Client: The target is a globin domain-containing protein from Bacillariaceae, possibly just one domain of it.

Target sequence: MVHDMSYNTVSNVIATWEKVRQVKDYEHVVGTQLFQKFFASTPNAMTVFGFPKGSDPSSKDSLENPRFVKKAKWFIRVFIQMIERSLDMLGPDSELLTEILLELGQRHVRYGVDTSYYPAMGKVLLVVLDDVLDEKTFTPQVRKDWEEVYTALYTDMIEGHNMVNV

Starting minibinder, 74 residues: EEEDSLLDLFEFIIDLLRSGDGSRESVLKVLLKFFDASFSFIQSPDDGDEGEDEEEELMEKFLELFKKNGFFKQ

Predicted complex (target, then binder):
Amino acid sequence: MVHDMSYNTVSNVIATWEKVRQVKDYEHVVGTQLFQKFFASTPNAMTVFGFPKGSDPSSKDSLENPRFVKKAKWFIRVFIQMIERSLDMLGPDSELLTEILLELGQRHVRYGVDTSYYPAMGKVLLVVLDDVLDEKTFTPQVRKDWEEVYTALYTDMIEGHNMVNV
Amino acid sequence: EEEDSLLDLFEFIIDLLRSGDGSRESVLKVLLKFFDASFSFIQSPDDGDEGEDEEEELMEKFLELFKKNGFFKQ
């Protein structure tokens, strides 16, 4: 639950995200890695994009398909924006963030998103952060803080799924 | 370019929710419609002819919806 987060955990995550923002073209760099690694590890999620199950997001066929690229770019930009806006709301605006996540979780049922996709994306996020940040920044403690924050975010999303489920 | 403008509008919607200006219920409804439209775009059939203008159509639909709810004055 996002409202149960400690100040130190939130502070570490925000501070390290600011270092991510210092990477040139970070939205493209981070977002492309997130997208490709997530769908490579979770190929069944490709159906959310209207592509055949098991499509390879890193293949020449996908990267040369203009519609695939347009959809991927849109997904990446919205996802990065949601990360950044969630970090802005952690702490003083955590009740608003919870309300947003519950409503979004309810919507994601209709979108066809399986709740297992959230932890899968979380694992990919940690890999990407480890790749773009140095060891002195992405310490074992910071990794644990990010894992805690991301888990809190998707726990609220999954609660939204439960509100729709019978 | 147009993608940036739409995402700037998304950021503005979040800022409006955080500030408490306007009806929270109405602003949240617009935000949720943005996500509905985004997933409709993402999940649209892979038909060569229809994908060309989808980003611009999404932008126009969202701006019209935002204006109808009175959240964005010029």

Where does the binder sit?

Consultant: On a mostly helical surface, where the target's hydrophobic F49, W74, V78, M82, L96 and L104 lie among charged residues such as R67, K70, R77, E99 and R107. All structures and binding effects here come from computation rather than measurement. Each trial mutates the parent, meaning the best binder so far.

Client: What comes of R to K at position 24, L to N at position 32 and D to E at position 47?

Consultant: The variant ranks about level with the parent, which stays. Binder K24 keeps the salt bridge to target E99 but loses contact with L96. Binder N32 gives up target L104 and hydrogen-bonds to E103 and R107, perhaps an even trade.

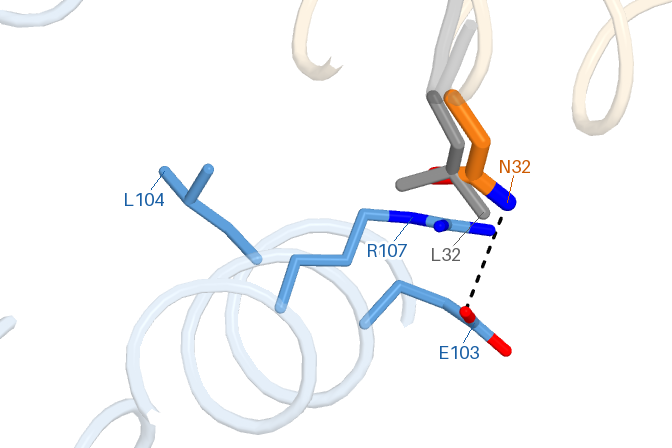
L to N at position 32 beside target E103, L104 and R107, with the old side chain gray, the new orange and target residues blue. Dashes in these pictures mark polar contacts in a single prediction; the text goes by what most predictions agree on, which may be fewer bonds.

Client: And L to F at position 7, D to G at position 46 and G to E at position 51?

Consultant: They are predicted to be harmless, but are not kept. Binder F7 reaches beyond target R77 to W74, V78 and Q81. Binder E51 pairs with target R67 while position 46 largely releases it, so gains and losses may cancel.

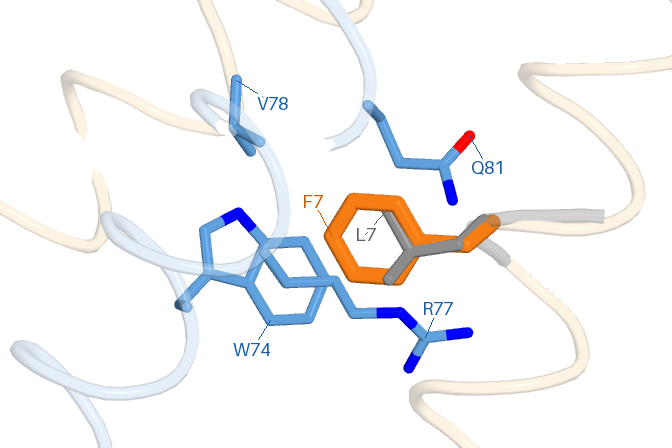
L to F at position 7, with target W74, R77, V78 and Q81.

Client: What about L to Q at position 7 with I to D at position 42?

Consultant: The pair ranks far lower, with no reliable placement on the target. The parent's I42 nestles against target F49, W74 and F75, and burying a carboxylate among those rings is probably costly, though the other mutation may contribute.

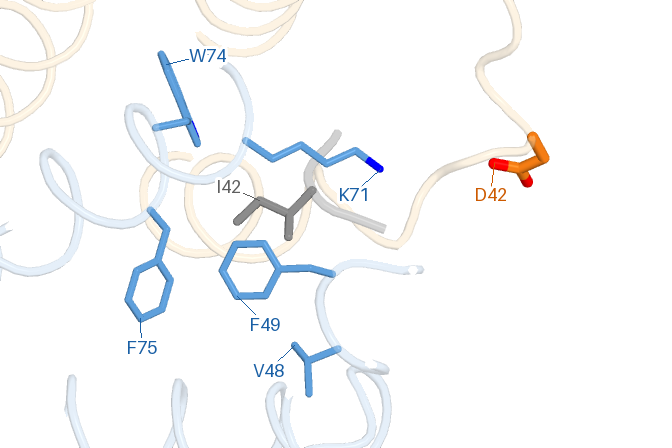
I to D at position 42, overlaid on the parent's pose near target F49, W74 and F75.

Client: E to Q at position 3, L to P at position 6 and F to N at position 10?

Consultant: These are predicted to weaken binding. Binder positions 3 and 6 leave target W74, position 10 leaves target Q81 and M82, and the binder shifts. Proline may disturb the first helix, and asparagine lacks phenylalanine's broad nonpolar face.

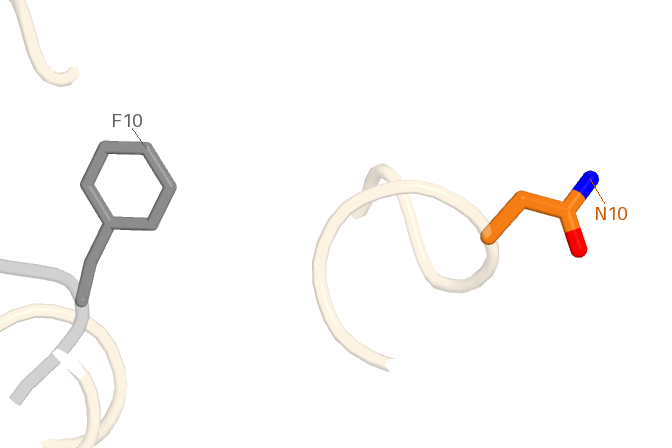
F to N at position 10, with the parent overlaid on the new pose.

Client: How about E to Y at position 3, L to E at position 7 and F to Y at position 10?

Consultant: That scores below the parent. Its pose is uncertain, so I can only suggest that added polar groups suit poorly where binder L7 and F10 rest on target R77, Q81 and M82.

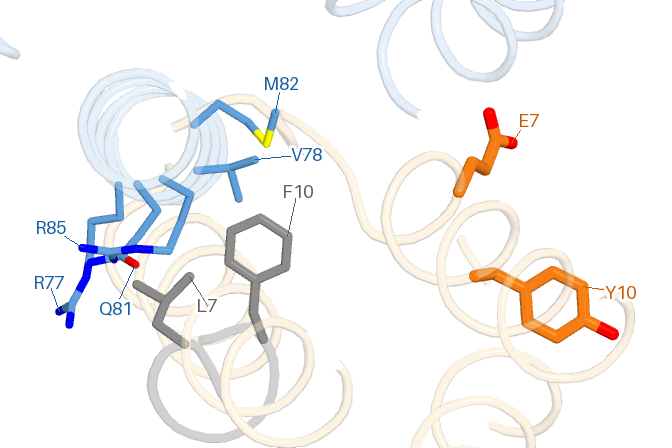
F to Y at position 10 and L to E at position 7, overlaid on the parent's pose near target R77, Q81 and M82.

Client: L to V at position 6 and F to L at position 39?

Consultant: This variant is predicted to bind more weakly, and cannot be placed with confidence. Leucine may cover target H108 and Y111 less well than binder F39 does, while valine is less favorable in helices than leucine.

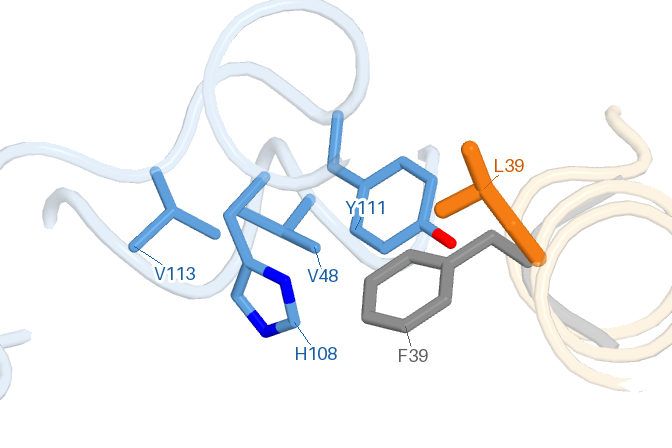
F to L at position 39, with target H108 and Y111.

Client: E to Q at position 3, L to Y at position 7 and D to I at position 49?

Consultant: Predicted binding hardly changes, and the parent stays. Binder Q3 leaves target W74, and binder Y7 lies against target Q81 instead of R77. Position 49 makes no lasting contact either way.

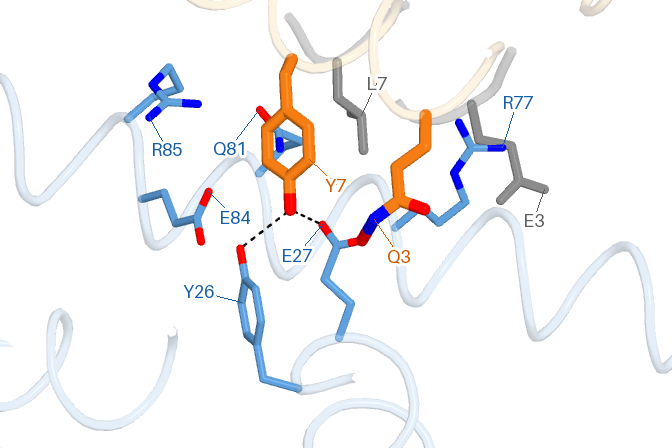
L to Y at position 7 and E to Q at position 3 near target E27, R77 and Q81, with the parent overlaid on the new pose.

Client: What of L to I at position 7, E to H at position 11 and E to T at position 50?

Consultant: They are predicted to strengthen binding, and all enter the parent. Binder I7 adds target W74 and Q81 to its R77 contact, while binder H11 gains hydrogen bonds to target Q81 and R85. Either could help; position 50 still only grazes target R67.

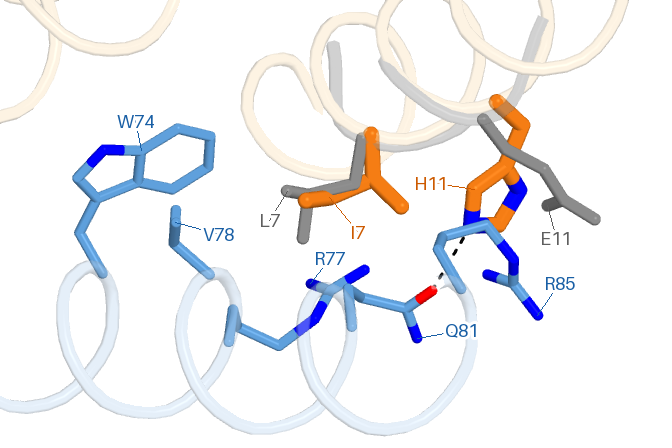
L to I at position 7 and E to H at position 11, with target W74, R77, Q81 and R85.

Client: E to L at position 3, I to L at position 42 and G to I at position 51?

Consultant: This ranks higher and becomes the parent. Binder L3 now spans target K73, W74 and R77, and binder I51 lies along target R67, K70 and K71. Both plausibly exploit the nonpolar stems of lysine and arginine. Binder L42 keeps target F49 but trades W74 and F75 for packing against K71.

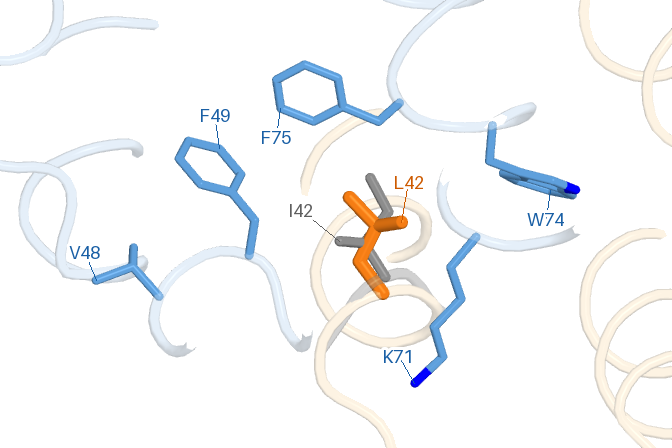
I to L at position 42, with target F49, K71, W74 and F75.

Client: And L to A at position 6 with L to N at position 32?

Consultant: Together they are predicted to be helpful, and both carry forward. Binder A6 still touches target W74, and binder F62 now joins it, perhaps because alanine leaves room. Binder N32 loses target L104 but hydrogen-bonds to E103. That mutation appears earlier in a neutral set, which hints at alanine's role without isolating it.

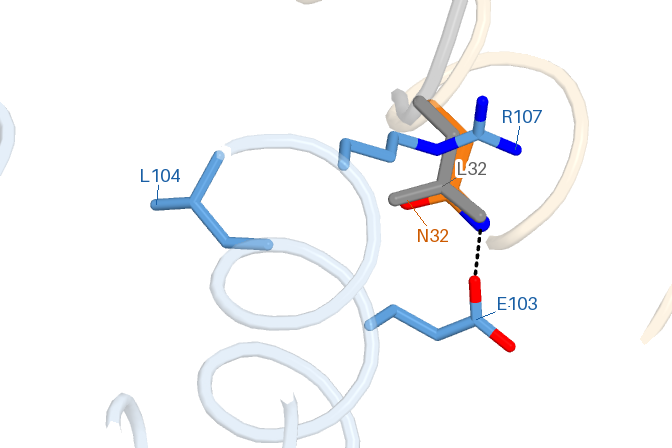
L to N at position 32, with target E103, L104 and R107.

Client: L to W at position 31, D to F at position 36 and L to D at position 42?

Consultant: The result scores far below the parent and has no dependable pose. Phenylalanine cannot replace binder D36's salt bridges to target R107 and R110, tryptophan may crowd target I100, and position 42 again brings charge toward aromatic rings.

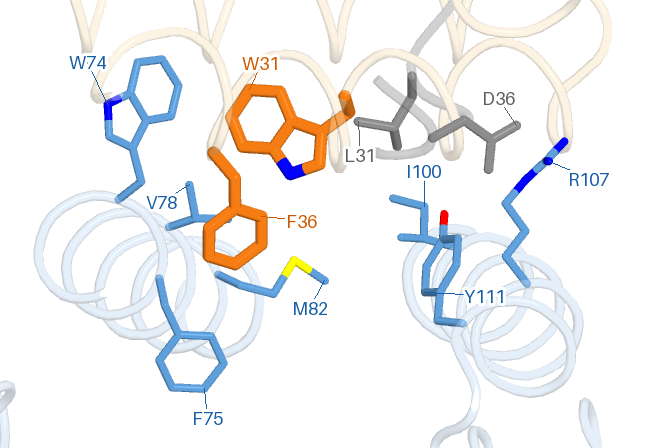
D to F at position 36 and L to W at position 31, overlaid on the parent's pose near target I100, R107 and Y111.

Client: What about A to M at position 6 and E to K at position 55?

Consultant: They are predicted to be very harmful. Binder E55 forms a salt bridge with target K70 and a hydrogen bond with W74; lysine loses both, possibly through charge repulsion. Binder M6 still touches target W74, though its bulk may also matter.

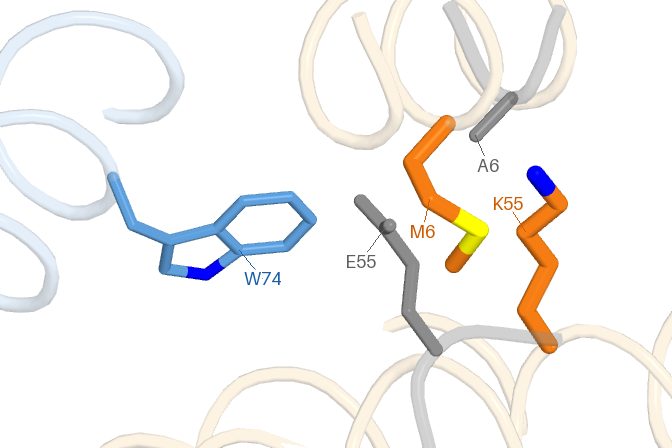
E to K at position 55 and A to M at position 6 near target W74, with the parent overlaid on the new pose.

Client: L to I at position 42 and E to K at position 64?

Consultant: The ranking is about the same, so the parent stands. Binder I42 leans on target F49 and F75 where leucine leans on K71 and F75, suggesting either shape fits. Position 64 holds no steady contact.

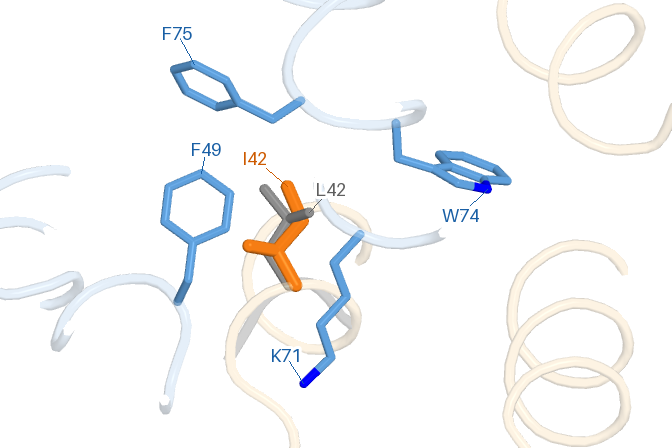
L to I at position 42, with target F49, K71 and F75.

Client: F to Y at position 10, R to E at position 18 and F to K at position 35?

Consultant: This is predicted to bind far more weakly, with its placement unresolved. Glutamate would face target D88 and D93, which binder R18 complements, and lysine would bring charge to where binder F35 meets target L104. Neither explanation is tested alone.

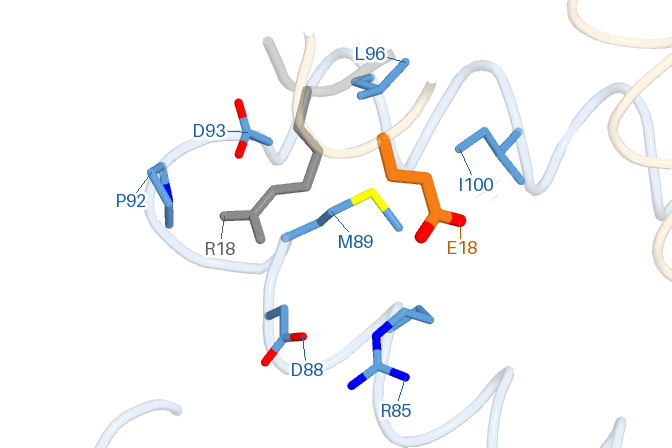
R to E at position 18, overlaid on the parent's pose near target D88, M89 and D93.

Client: I to H at position 7, F to V at position 39 and L to E at position 42?

Consultant: That ranks far lower, without a trustworthy pose. Valine probably covers less of target H108 and Y111, and histidine may fit poorly beside target V78. Every variant with an acid at binder position 42 falls sharply, though always alongside other mutations.

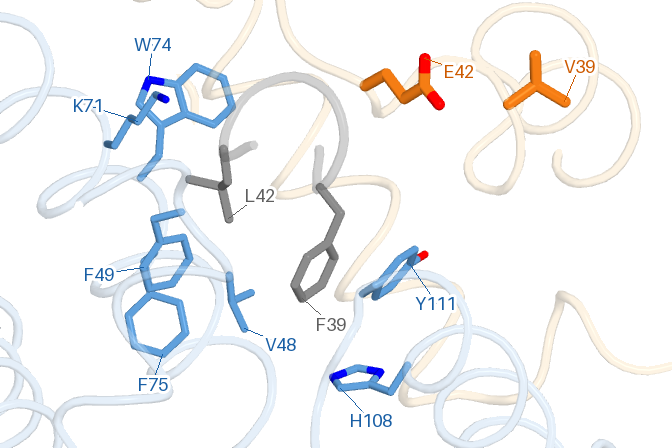
L to E at position 42 and F to V at position 39, overlaid on the parent's pose near target F49, F75, H108 and Y111.

Client: How about E to R at position 1, A to K at position 6 and R to D at position 24?

Consultant: They are predicted to weaken binding greatly. At position 24, a salt bridge to target E99 becomes a meeting of like charges. The binder shifts, and its K6 and L3 both lose target W74, perhaps because lysine is unwelcome near target K73 and R77.

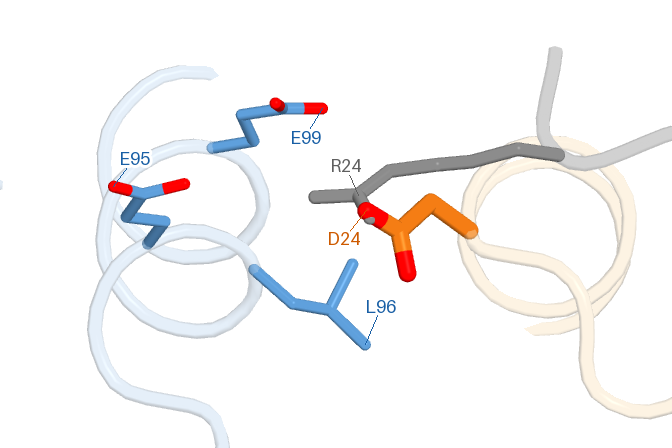
R to D at position 24, with target E95, L96 and E99.

Client: S to E at position 5 and S to V at position 38?

Consultant: The pair scores above the parent and is kept. The contacts don't explain why: neither serine has a steady partner, binder E5 gains none, and binder V38 only brushes target W74 and V78.

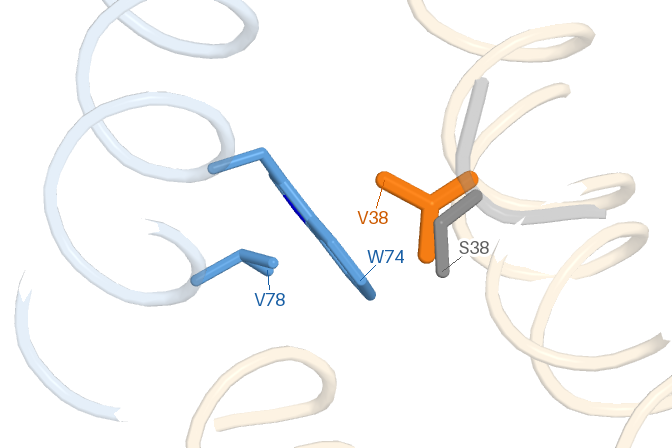
S to V at position 38, with target W74 and V78.

Client: Which design is best overall?

Consultant: That last one, which has a confidently modelled interface and is predicted to bind far more tightly than the start.

Final sequence: EELDEAIDLFHFIIDLLRSGDGSRESVLKVLNKFFDAVFSFLQSPDDGDTIEDEEEELMEKFLELFKKNGFFKQ

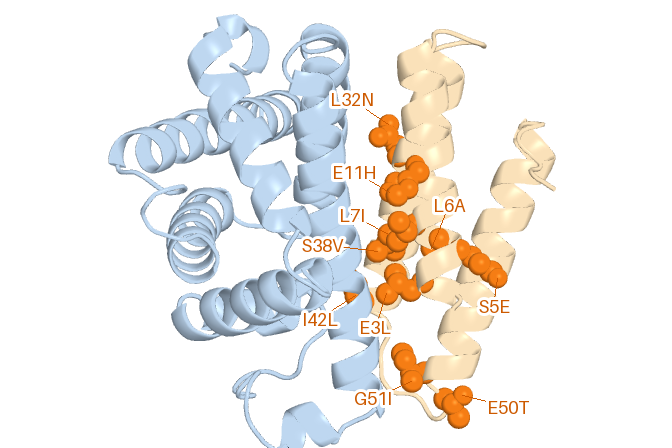
The final complex, target pale blue and binder pale orange, with side chains that differ from the start as orange spheres.

Client: So what does this target want from a binder?

Consultant: The predictions favor surrounding target W74 with nonpolar binder residues: L3, a small A6, F41, L58 and F62. They also favor hydrophobic side chains at binder positions 7 and 51, phenylalanine at 10, 35 and 39, and leucine or isoleucine at 42. Around these, binder H11 and N32 supply hydrogen bonds, binder R18 and R24 pair with target D93 and E99, and binder D4, D36 and E55 pair with target R77, R107 and K70.

Since the mutations come in groups, rules for single positions remain inferences. Still, the predictions argue against charge at binder positions 35 and 42, smaller side chains at 39, proline in the first helix, and reversing the charges at 18, 24 or 55.